# Nanobody mutants against a Streptomyces DUF6303 family protein

The target is a DUF6303 family protein from Streptomyces, possibly just one domain of it.

Target sequence: MNLKAHMSNRADWHLFVVLMKETRWPSHDWPDGTSIPTPAERVRVLADLGYEIEPGAEWSWIEGEPIEDWDAPVLLMASVSVRPIESGDER

Starting nanobody (VHH), numbered sequentially along the chain: QVQLQESGGGLVQAGESLRLSCAASGGTFSSYYMGWFRQAPGKEREFVASISSSGRTRYAMDFVKGRFTISRDNSKNTLYLQMNSLKPEDTAVYYCAALDGGIATTRDEFYFYWGQGTQVTVSS

Co-folded model of the target and the binder:
């Protein structure tokens, strides 16, 4: 399973899980003024959406290129491999 | 939230051309960084070409240089891939992808809007 979760600060911080076959994706929006979500908060939010970070996976970060307004806040995006939390019949 | 839909795929003979289209809805197309990716059976998805909101382009050097041209028409909310001199190794499902502008990348893990794909099959 090669699912990805993305997190970005375009507008307010938000996170979503990409489901290539769907047009609606599990997502979470943080309130106005929230700083970069902590690693623990990201894990909690993913779990609430039914996902967990793949063992050994690390967040990849990229920042936006400078644009005409050098005083504007930096655009940040992050991506990590995730997998569904097993919720089916178990043992 | 943006929805992307590819079209224009099909079966063609080697040496022929195809033009793929990707219609975008539900967002501000003109601000997006757009890309094309492809995935052949049994292979990993690979970068083909990308274009910024201002029209700067990037191409995968090994496979597409000189044969493929990416373009966009912001008035029609449509991304294009012109594929000339097609070869059997170009056979794949082609995906249109987008991310919010201000970032340029060939790394598929940062594209978060994806189409369903269109099949291109090139027979020898």
């Amino acid at each position: 399973m090669n699912l990805k979760a993305h997190m970005s600060n375009r507008a307010d911080w938000h996170l979503f899980v990409v489901l290539m076959k769907e047009t609606r994706w599990p997502s979470h929006d943080w309130p106005d003024g929230t700083s970069i979500p902590t690693p623990a908060e990201r894990v909690r939010v993913l779990a609430d959406l039914g996902y967990e970070i793949e063992p050994g996976a690390e967040w990849s970060w990229i920042e936006g290129e400078p644009i005409e307004d050098w005083d504007a806040p930096v655009l940040l995006m992050a991506s990590v491999s995730v997998r569904p939390i097993e919720s089916g019949d178990e043992r | 939230q943006v929805q992307l839909q590819e079209s224009g795929g099909g079966l063609v003979q080697a040496g022929e051309s195809l033009r793929l289209s990707c219609a975008a809805s539900g967002g501000t197309f003109s601000s997006y960084y757009m890309g094309w990716f492809r995935q052949a059976p049994g292979k990993e998805r690979e970068f083909v070409a990308s274009i910024s909101s201002s029209g700067r382009t990037r191409y995968a050097m090994d496979f597409v240089k000189g044969r493929f041209t990416i373009s966009r028409d912001n008035s029609k909310n449509t991304l294009y891939l012109q594929m000339n001199s097609l070869k059997p190794e170009d056979t794949a499902v082609y995906y249109c992808a987008a991310l919010d502008g201000g970032i340029a990348t060939t790394r598929d893990e940062f594209y978060f809007y994806w189409g369903q794909g269109t099949q291109v099959t090139v027979s020898s």

Every structure and binding outcome here comes from computation, not from experiment.

## Mutant 1

What happens when the binder receives Arg58→Tyr in CDR2 and Gly101→Glu in CDR3?

Result: Predicted binding is about the same, so the starting design remains the parent. Arg58 only grazes target Glu65, and Tyr58 finds no lasting partner. Gly101 hydrogen-bonds to target Arg10 through its backbone, whereas Glu101 hydrogen-bonds to target Ser8 and His14 and lies against Arg10 and Met77. The new contacts bring no net gain for the pair.

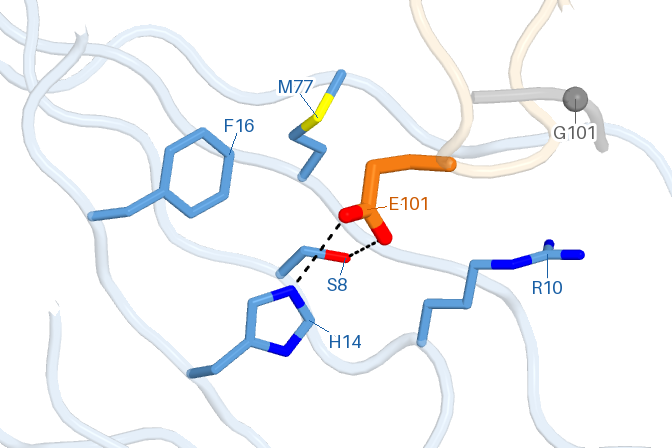
Gly101→Glu near target Ser8, Arg10, His14 and Met77, with the old binder laid onto the new pose (old side chain gray, new one orange, target residues blue). Here and below, any dashes link polar atoms that lie close in one sampled model; the text goes by what most predictions agree on, which may be fewer bonds.

## Mutant 2

How does the CDR3 pair Asp100→Trp and Tyr111→His fare?

Result: The mutant ranks lower and is dropped. In the parent, Asp100 forms a salt bridge with target Arg10, and Tyr111 brushes target His6. The mutant cannot be placed reliably on the target. Tryptophan cannot form that salt bridge and needs more room, but either edit could be responsible.

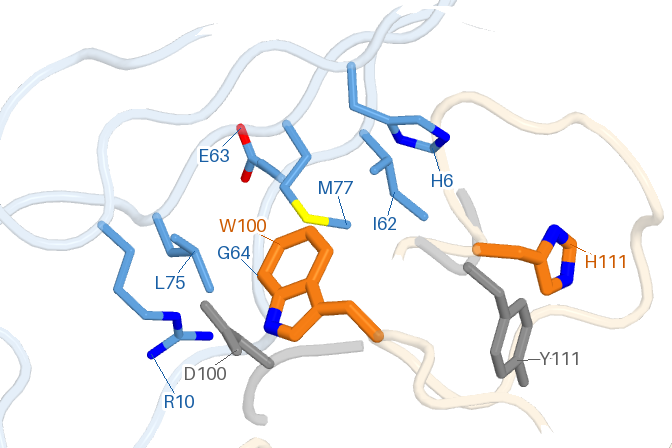
Asp100→Trp and Tyr111→His, laid onto the parent's pose, near target His6, Arg10 and Met77.

## Mutant 3

What does Ile103→Leu do in CDR3?

Result: The ranking is essentially unchanged, and Ile103 stays. Both isomers rest on target Ile62, Leu75 and Met77. This hydrophobic patch appears to accept either branching pattern about equally.

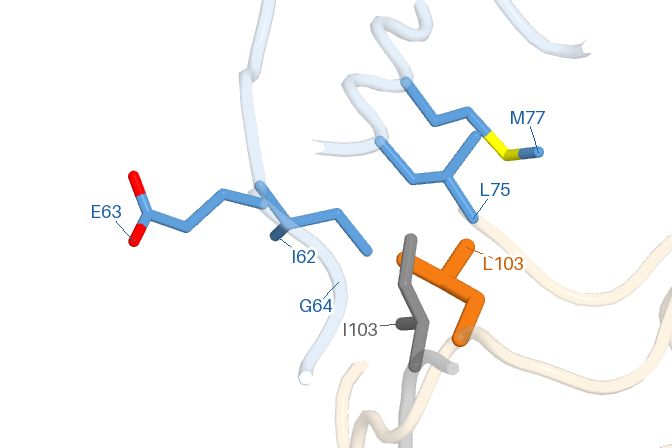
Ile103→Leu beside target Ile62, Leu75 and Met77.

## Mutant 4

What is the effect of Thr105→Phe, further along CDR3?

Result: Predicted binding is weaker, so the parent keeps threonine. Thr105 sits against target Ile62, while the mutant has no dependable modelled pose. A ring could suit an isoleucine neighbour chemically, but it may be too bulky here.

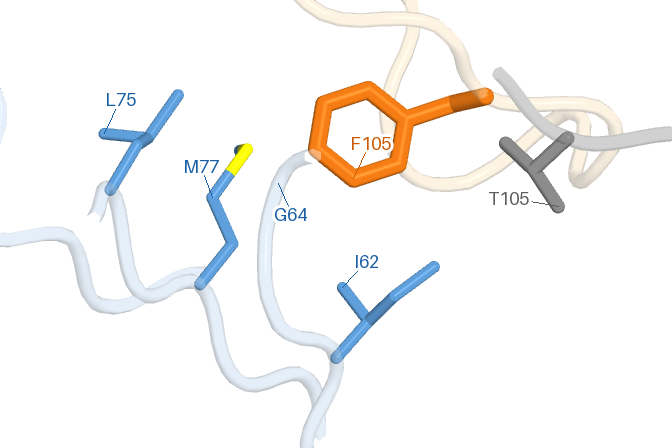
Thr105→Phe near target Ile62, Gly64, Leu75 and Met77.

## Mutant 5

How does Tyr113→Ser, at the end of CDR3, compare with the parent?

Result: It ranks higher and becomes the new parent. Tyr113 lies against Trp25 in a target loop, whereas the small serine makes no persistent contact. The backbone hydrogen bond from binder Gly101 to target Arg10 also disappears. These losses do not explain the improvement.

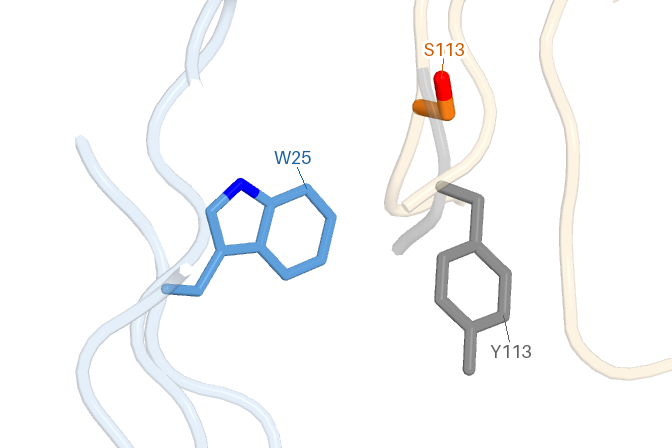
Tyr113→Ser next to target Trp25.

## Mutant 6

With Ser113 in place, what follows from the neighbouring CDR3 edit Phe112→Ile?

Result: The edit is predicted to diminish binding and is not kept. Phe112 contacts the target aromatics Phe16 and Trp25, while Ile112 contacts His6 and Phe16. Elsewhere, binder Gly101 regains its bond to target Arg10 and Ile103 reaches target Gly64, but Glu109 loses a backbone hydrogen bond to target His6. Losing touch with Trp25 is a plausible cost of the shorter side chain.

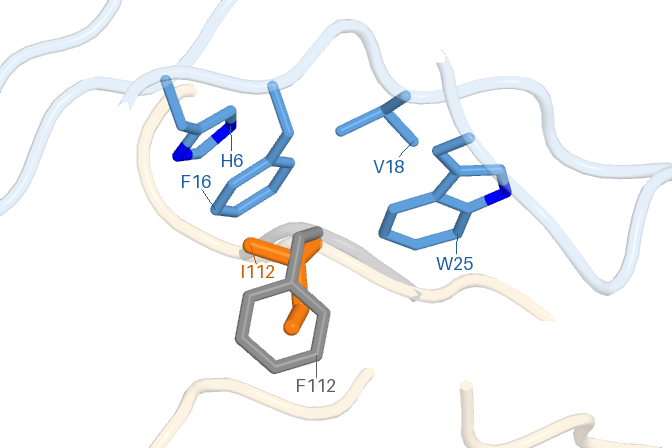
Phe112→Ile among target His6, Phe16, Val18 and Trp25.

## Mutant 7

What if Ile103→Phe and Phe112→Ile are made together in CDR3?

Result: Predicted binding is stronger, and both edits join Ser113 in the new parent. In this parent's predecessor, Ile103 touches target Ile62 and Leu75. Phe103 keeps those partners and spreads onto Glu63, Gly64, Leu76 and Met77. Ile112 now holds both of Phe112's partners, target Phe16 and Trp25. Binder Ala104 meets target Glu65, and Gly101 bonds to target Arg10, although Asp100 loses its salt bridge there.

Mutant 6 differs only at position 103, so the advantage over it belongs to Phe103. The flat ring probably covers the patch more fully, and glycine's lack of a side chain may let it lie close to the target backbone.

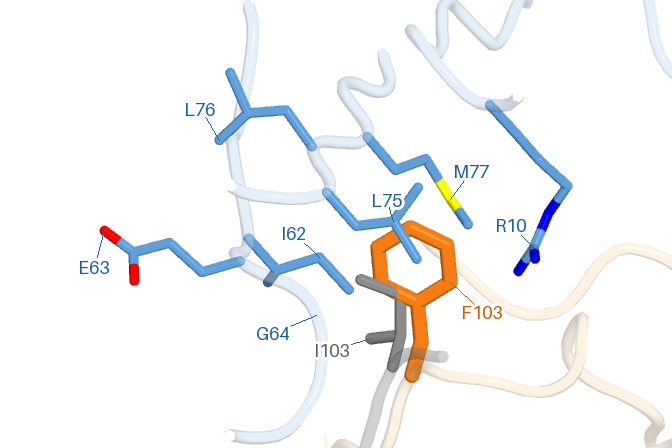
Ile103→Phe over target Ile62, Glu63, Gly64, Leu75, Leu76 and Met77.

## Mutant 8

How does the design respond to Ile112→Thr?

Result: Its rank holds about level, and Ile112 is retained. Threonine gives up target Phe16 for Val18 but stays on Trp25. Binder Asp100 recovers its salt bridge with target Arg10, and Glu109 contacts target Lys4. A smaller, partly polar side chain seems acceptable here, perhaps because it still reaches Trp25.

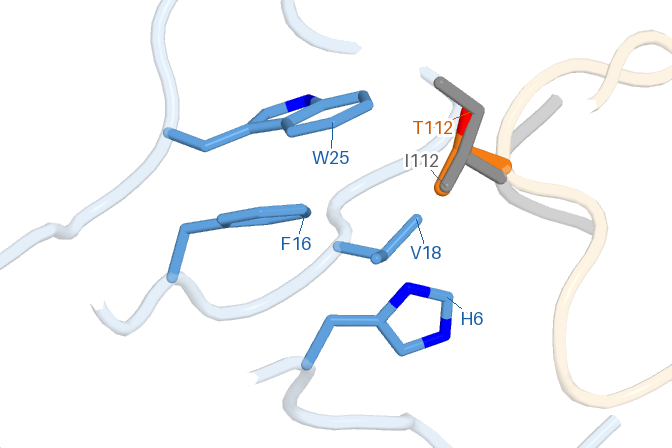
Ile112→Thr among target Phe16, Val18 and Trp25.

## Mutant 9

What does the CDR3 edit Gly102→Tyr do?

Result: Predicted binding barely moves, so the parent stands. Both residues form a backbone-to-backbone hydrogen bond with target Glu65, and the tyrosine also leans on target Arg10 and Leu75. Arg10 gains a salt bridge from binder Asp100 but loses its hydrogen bond with Gly101. There appears to be room for a ring, with little reward for adding one.

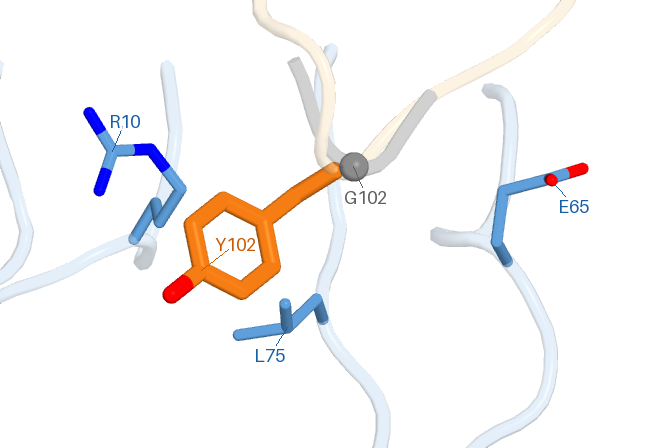
Gly102→Tyr beside target Arg10, Glu65 and Leu75.

## Mutant 10

Where does Phe103→Met rank?

Result: It ranks far lower and is discarded. Methionine keeps target Ile62, Gly64, Leu75 and Met77 but misses Glu63 and Leu76. Binder Ile112 also slips off target Phe16. Although hydrophobic, the flexible chain probably cannot reproduce the ring's broad, rigid face.

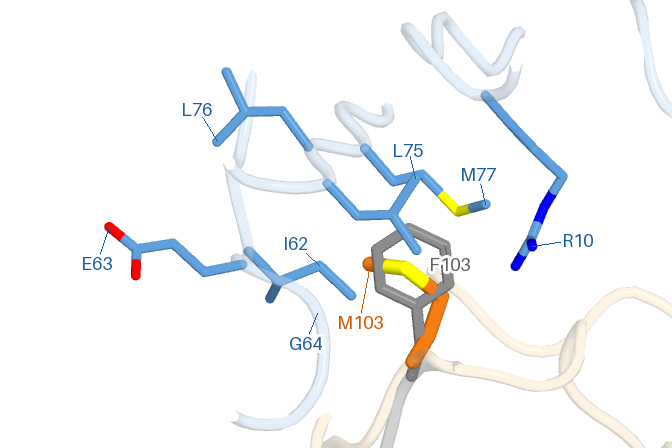
Phe103→Met near target Ile62, Glu63, Gly64, Leu75, Leu76 and Met77.

## Mutant 11

What about Phe103→Leu?

Result: Predicted binding is much weaker, and Phe103 stays. Leucine touches only target Ile62, Leu75 and Met77, giving up Glu63, Gly64 and Leu76. A new contact between binder Glu109 and target Lys4 does not make up the difference. Leucine matches isoleucine in mutant 3, but here it replaces a ring with wider coverage.

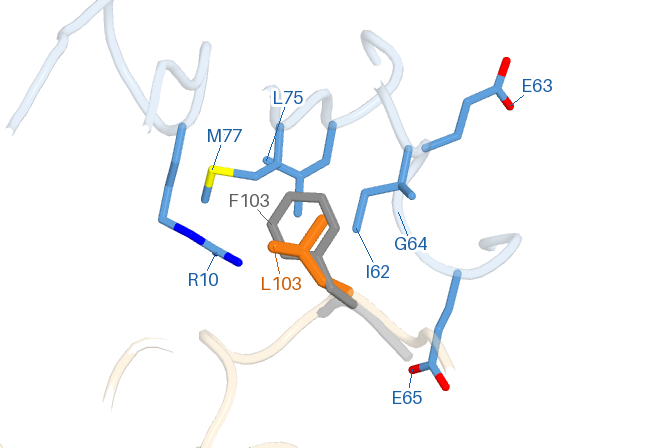
Phe103→Leu near target Ile62, Gly64, Leu75 and Met77.

## Mutant 12

How does Thr105→Glu affect the design?

Result: The mutant ranks worse and is set aside. Glutamate touches target Ile62 just as threonine does, while binder Asp100 gains a salt bridge with target Arg10 and Glu109 meets target Lys4. The contacts alone do not explain the drop. A charge beside a hydrophobic residue may be costly, and together with mutant 4 this suggests that the position prefers a compact side chain.

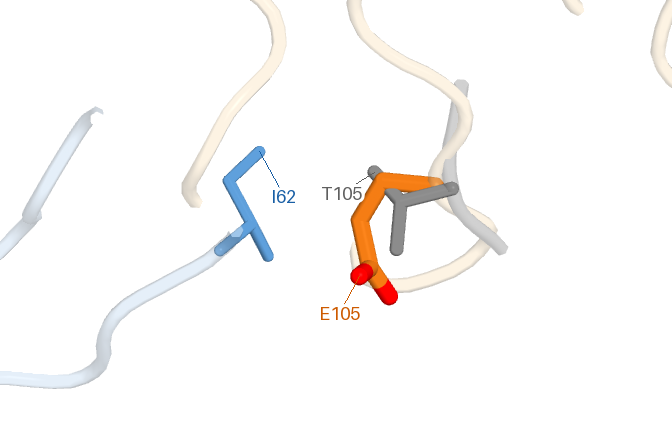
Thr105→Glu against target Ile62.

## Mutant 13

What comes of combining Phe103→Val with Phe110→Tyr in CDR3?

Result: The pair ranks far worse, and neither edit is kept. No trustworthy pose emerges. In the parent, Phe103 covers the patch around target Gly64 and Leu75, while Phe110 lies across the target strands at Ser60, Trp61, Ile62, Met77, Ala78 and Ser79. Valine removes much of one ring's surface and tyrosine adds a hydroxyl to the other, but this mutant cannot separate their effects.

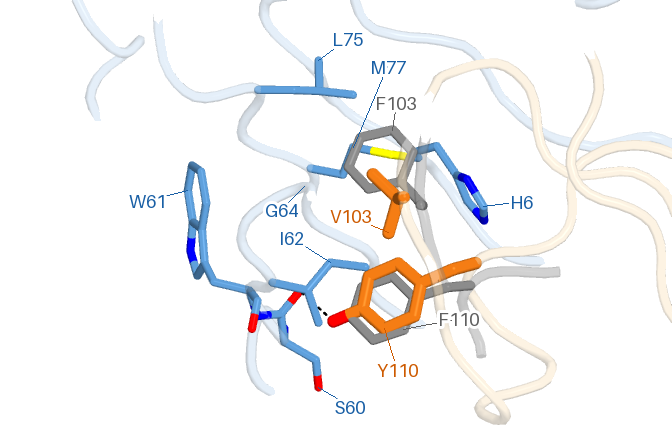
Phe103→Val and Phe110→Tyr near target Ser60, Trp61, Ile62, Leu75 and Met77.

## Mutant 14

What does Phe103→Val do alone?

Result: It is predicted to diminish binding sharply, so the parent is unchanged. Valine reaches target Ile62, Leu75 and Met77 but not Glu63, Gly64 or Leu76, and binder Ile112 picks up target His6. Reduced coverage is again the likely cause. Since this edit is enough for a large drop, mutant 13 says little about Tyr110, beyond hinting that it unsettles the pose.

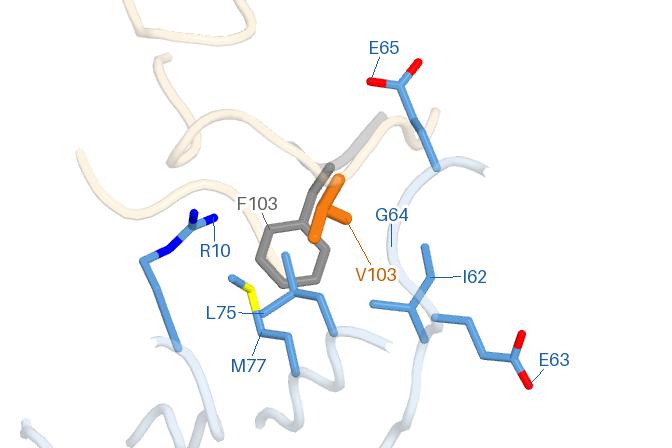
Phe103→Val near target Ile62, Gly64, Leu75 and Met77.

## Mutant 15

With Phe103 and Ile112 present, what is the effect of Ser113→Tyr?

Result: The edit is predicted to boost binding, and this mutant becomes the parent. Where serine has no stable partner, tyrosine rests on target Trp25. Binder Ile112 adds target His6, while Glu109 loses its backbone hydrogen bond to His6 and framework Trp114 leaves target Met20.

This reverses mutant 5, yet both steps rank higher, so the value of Tyr113 depends on the rest of the loop. Its ring may fit against Trp25 more comfortably beside Ile112 than beside the bulkier Phe112, though position 103 differs too.

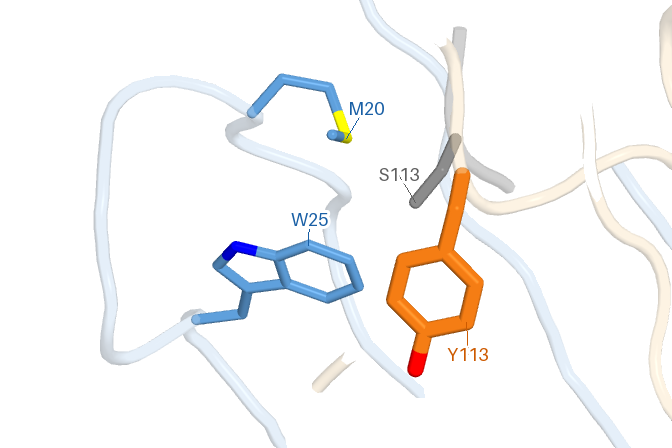
Ser113→Tyr near target Met20 and Trp25.

## Mutant 16

How does Gly102→Ala compare with this parent?

Result: The two rank about equally, and glycine stays. Alanine preserves the backbone hydrogen bond with target Glu65 and adds contact with target Arg10, which swaps its bond to binder Gly101 for a salt bridge with Asp100. Binder Leu99 leaves target Met77, and Phe103 leaves target Ile62. As in mutant 9, the backbone bond survives and the side chain seems to matter little.

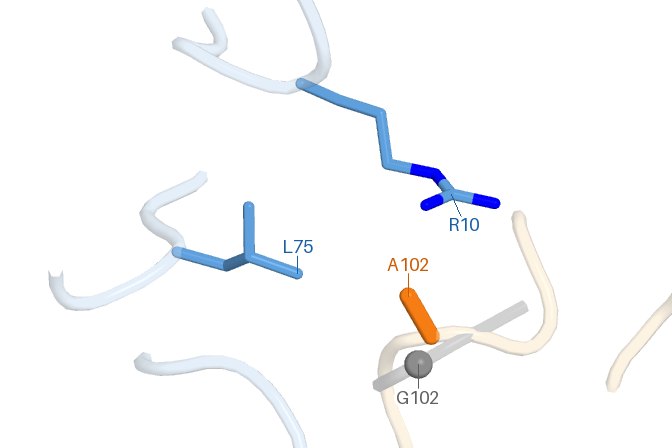
Gly102→Ala beside target Arg10 and Leu75.

## Mutant 17

What happens with Phe103→Ile and Tyr113→Trp together?

Result: Predicted binding is roughly unchanged, and neither edit is adopted. Ile103 covers only target Ile62, Leu75 and Met77, while Trp113 takes tyrosine's place on target Trp25. Binder Asp100 gains the salt bridge to target Arg10, and Leu99 loses target Met77.

The other replacements of Phe103 would suggest a drop. The larger ring at 113 may compensate, or this parent may depend less on Phe103 than the one with Ser113 does. Neither edit is tested alone on this parent.

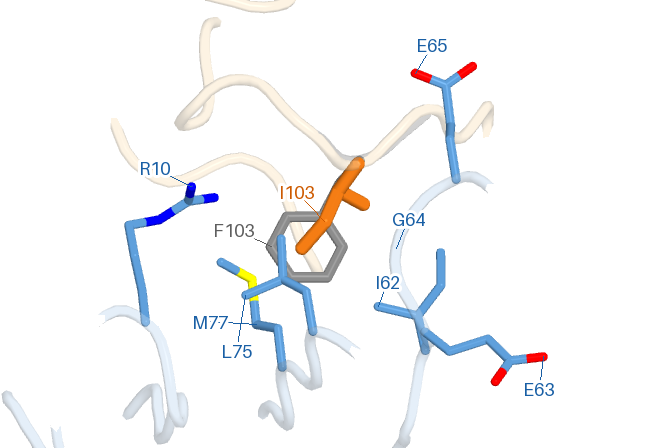
Phe103→Ile near target Ile62, Gly64, Leu75 and Met77.

## Mutant 18

How does Ile112→Leu fare?

Result: It ranks lower, so Ile112 remains. Leucine keeps target His6 and Phe16 but loses Trp25. Binder Glu109 gains a backbone hydrogen bond to target His6 and contact with Ser79, and Trp114 returns to target Met20, without offsetting the edit. Moving the branch point may steer the side chain away from Trp25, the contact also lost in mutant 6 and kept in mutant 8.

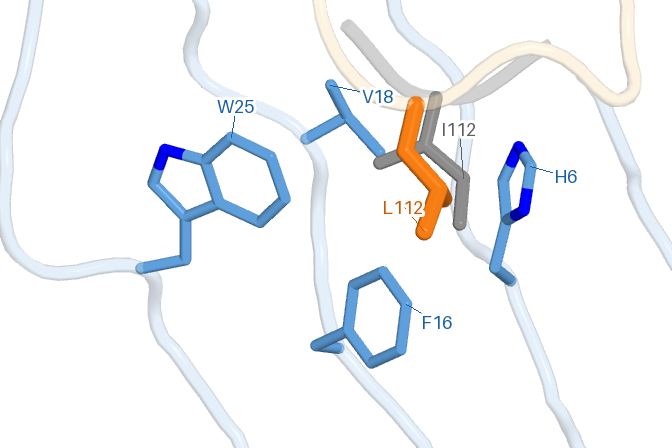
Ile112→Leu among target His6, Phe16, Val18 and Trp25.

## Mutant 19

What is the outcome when Ile112→Leu accompanies Tyr113→Phe?

Result: Predicted binding is weaker, and the parent is retained. Leu112 again touches target His6 and Phe16 without Trp25, while Phe113 lies on Trp25 as tyrosine does. Binder Glu109 and Trp114 gain the same contacts as in mutant 18. Leucine is therefore the likely cause, and removing the hydroxyl at 113 does not rescue it.

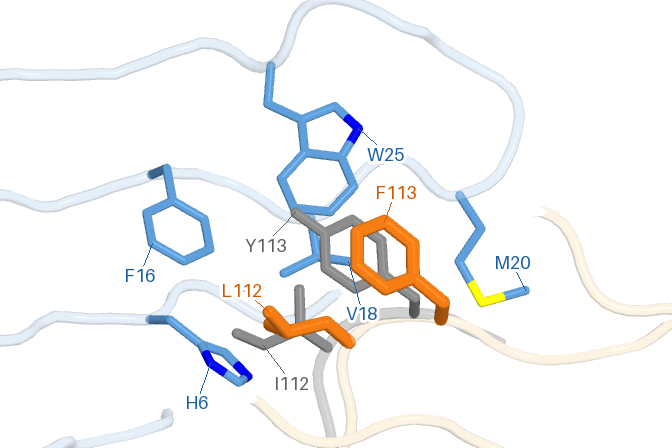
Ile112→Leu and Tyr113→Phe near target His6, Phe16, Met20 and Trp25.

## The final design

The best design is mutant 15, which ranks far higher than the start and has a confidently predicted interface. Its net edits are Ile103→Phe and Phe112→Ile.

Final sequence: QVQLQESGGGLVQAGESLRLSCAASGGTFSSYYMGWFRQAPGKEREFVASISSSGRTRYAMDFVKGRFTISRDNSKNTLYLQMNSLKPEDTAVYYCAALDGGFATTRDEFYIYWGQGTQVTVSS

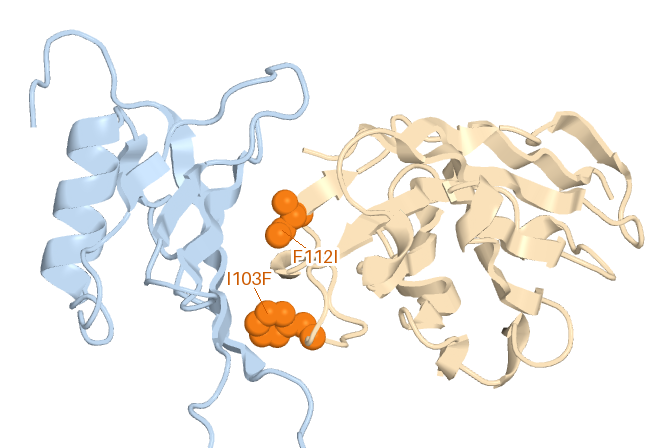
The whole final complex, with the target pale blue, the binder pale orange and the side chains that differ from the start as orange spheres.

## What this target wants from a binder

The predictions favor a CDR3 that covers the hydrophobic surface around target Ile62, Leu75 and Met77. Phenylalanine at binder position 103 spreads furthest, reaching target Glu63, Gly64 and Leu76. Phe110 spans the adjoining strands, though it is never varied alone, and compact Thr105 suits the spot beside target Ile62.

Around target Trp25, they favor a residue at 112 that reaches the tryptophan. With Phe103 present, the β-branched isoleucine and threonine both do. Alongside Phe103 and Ile112, tyrosine is preferred to serine at 113, a preference that reverses in the starting loop.

Polar contacts surround this core in the final model. Binder Gly101, Gly102 and Glu109 use their backbones to bond with target Arg10, Glu65 and Ser79, respectively. CDR2 Arg56 forms a salt bridge with target Glu65, and framework Gln1 hydrogen-bonds to target Thr23 and Trp25. Position 102 tolerates small or large side chains, and the salt bridge from Asp100 to target Arg10 comes and goes without tracking rank.

The predictions disfavor methionine, leucine or valine in place of Phe103, phenylalanine or glutamate at 105, leucine at 112, and the pairing of Trp100 with His111. They also favor rechecking each edit whenever other residues in the loop change.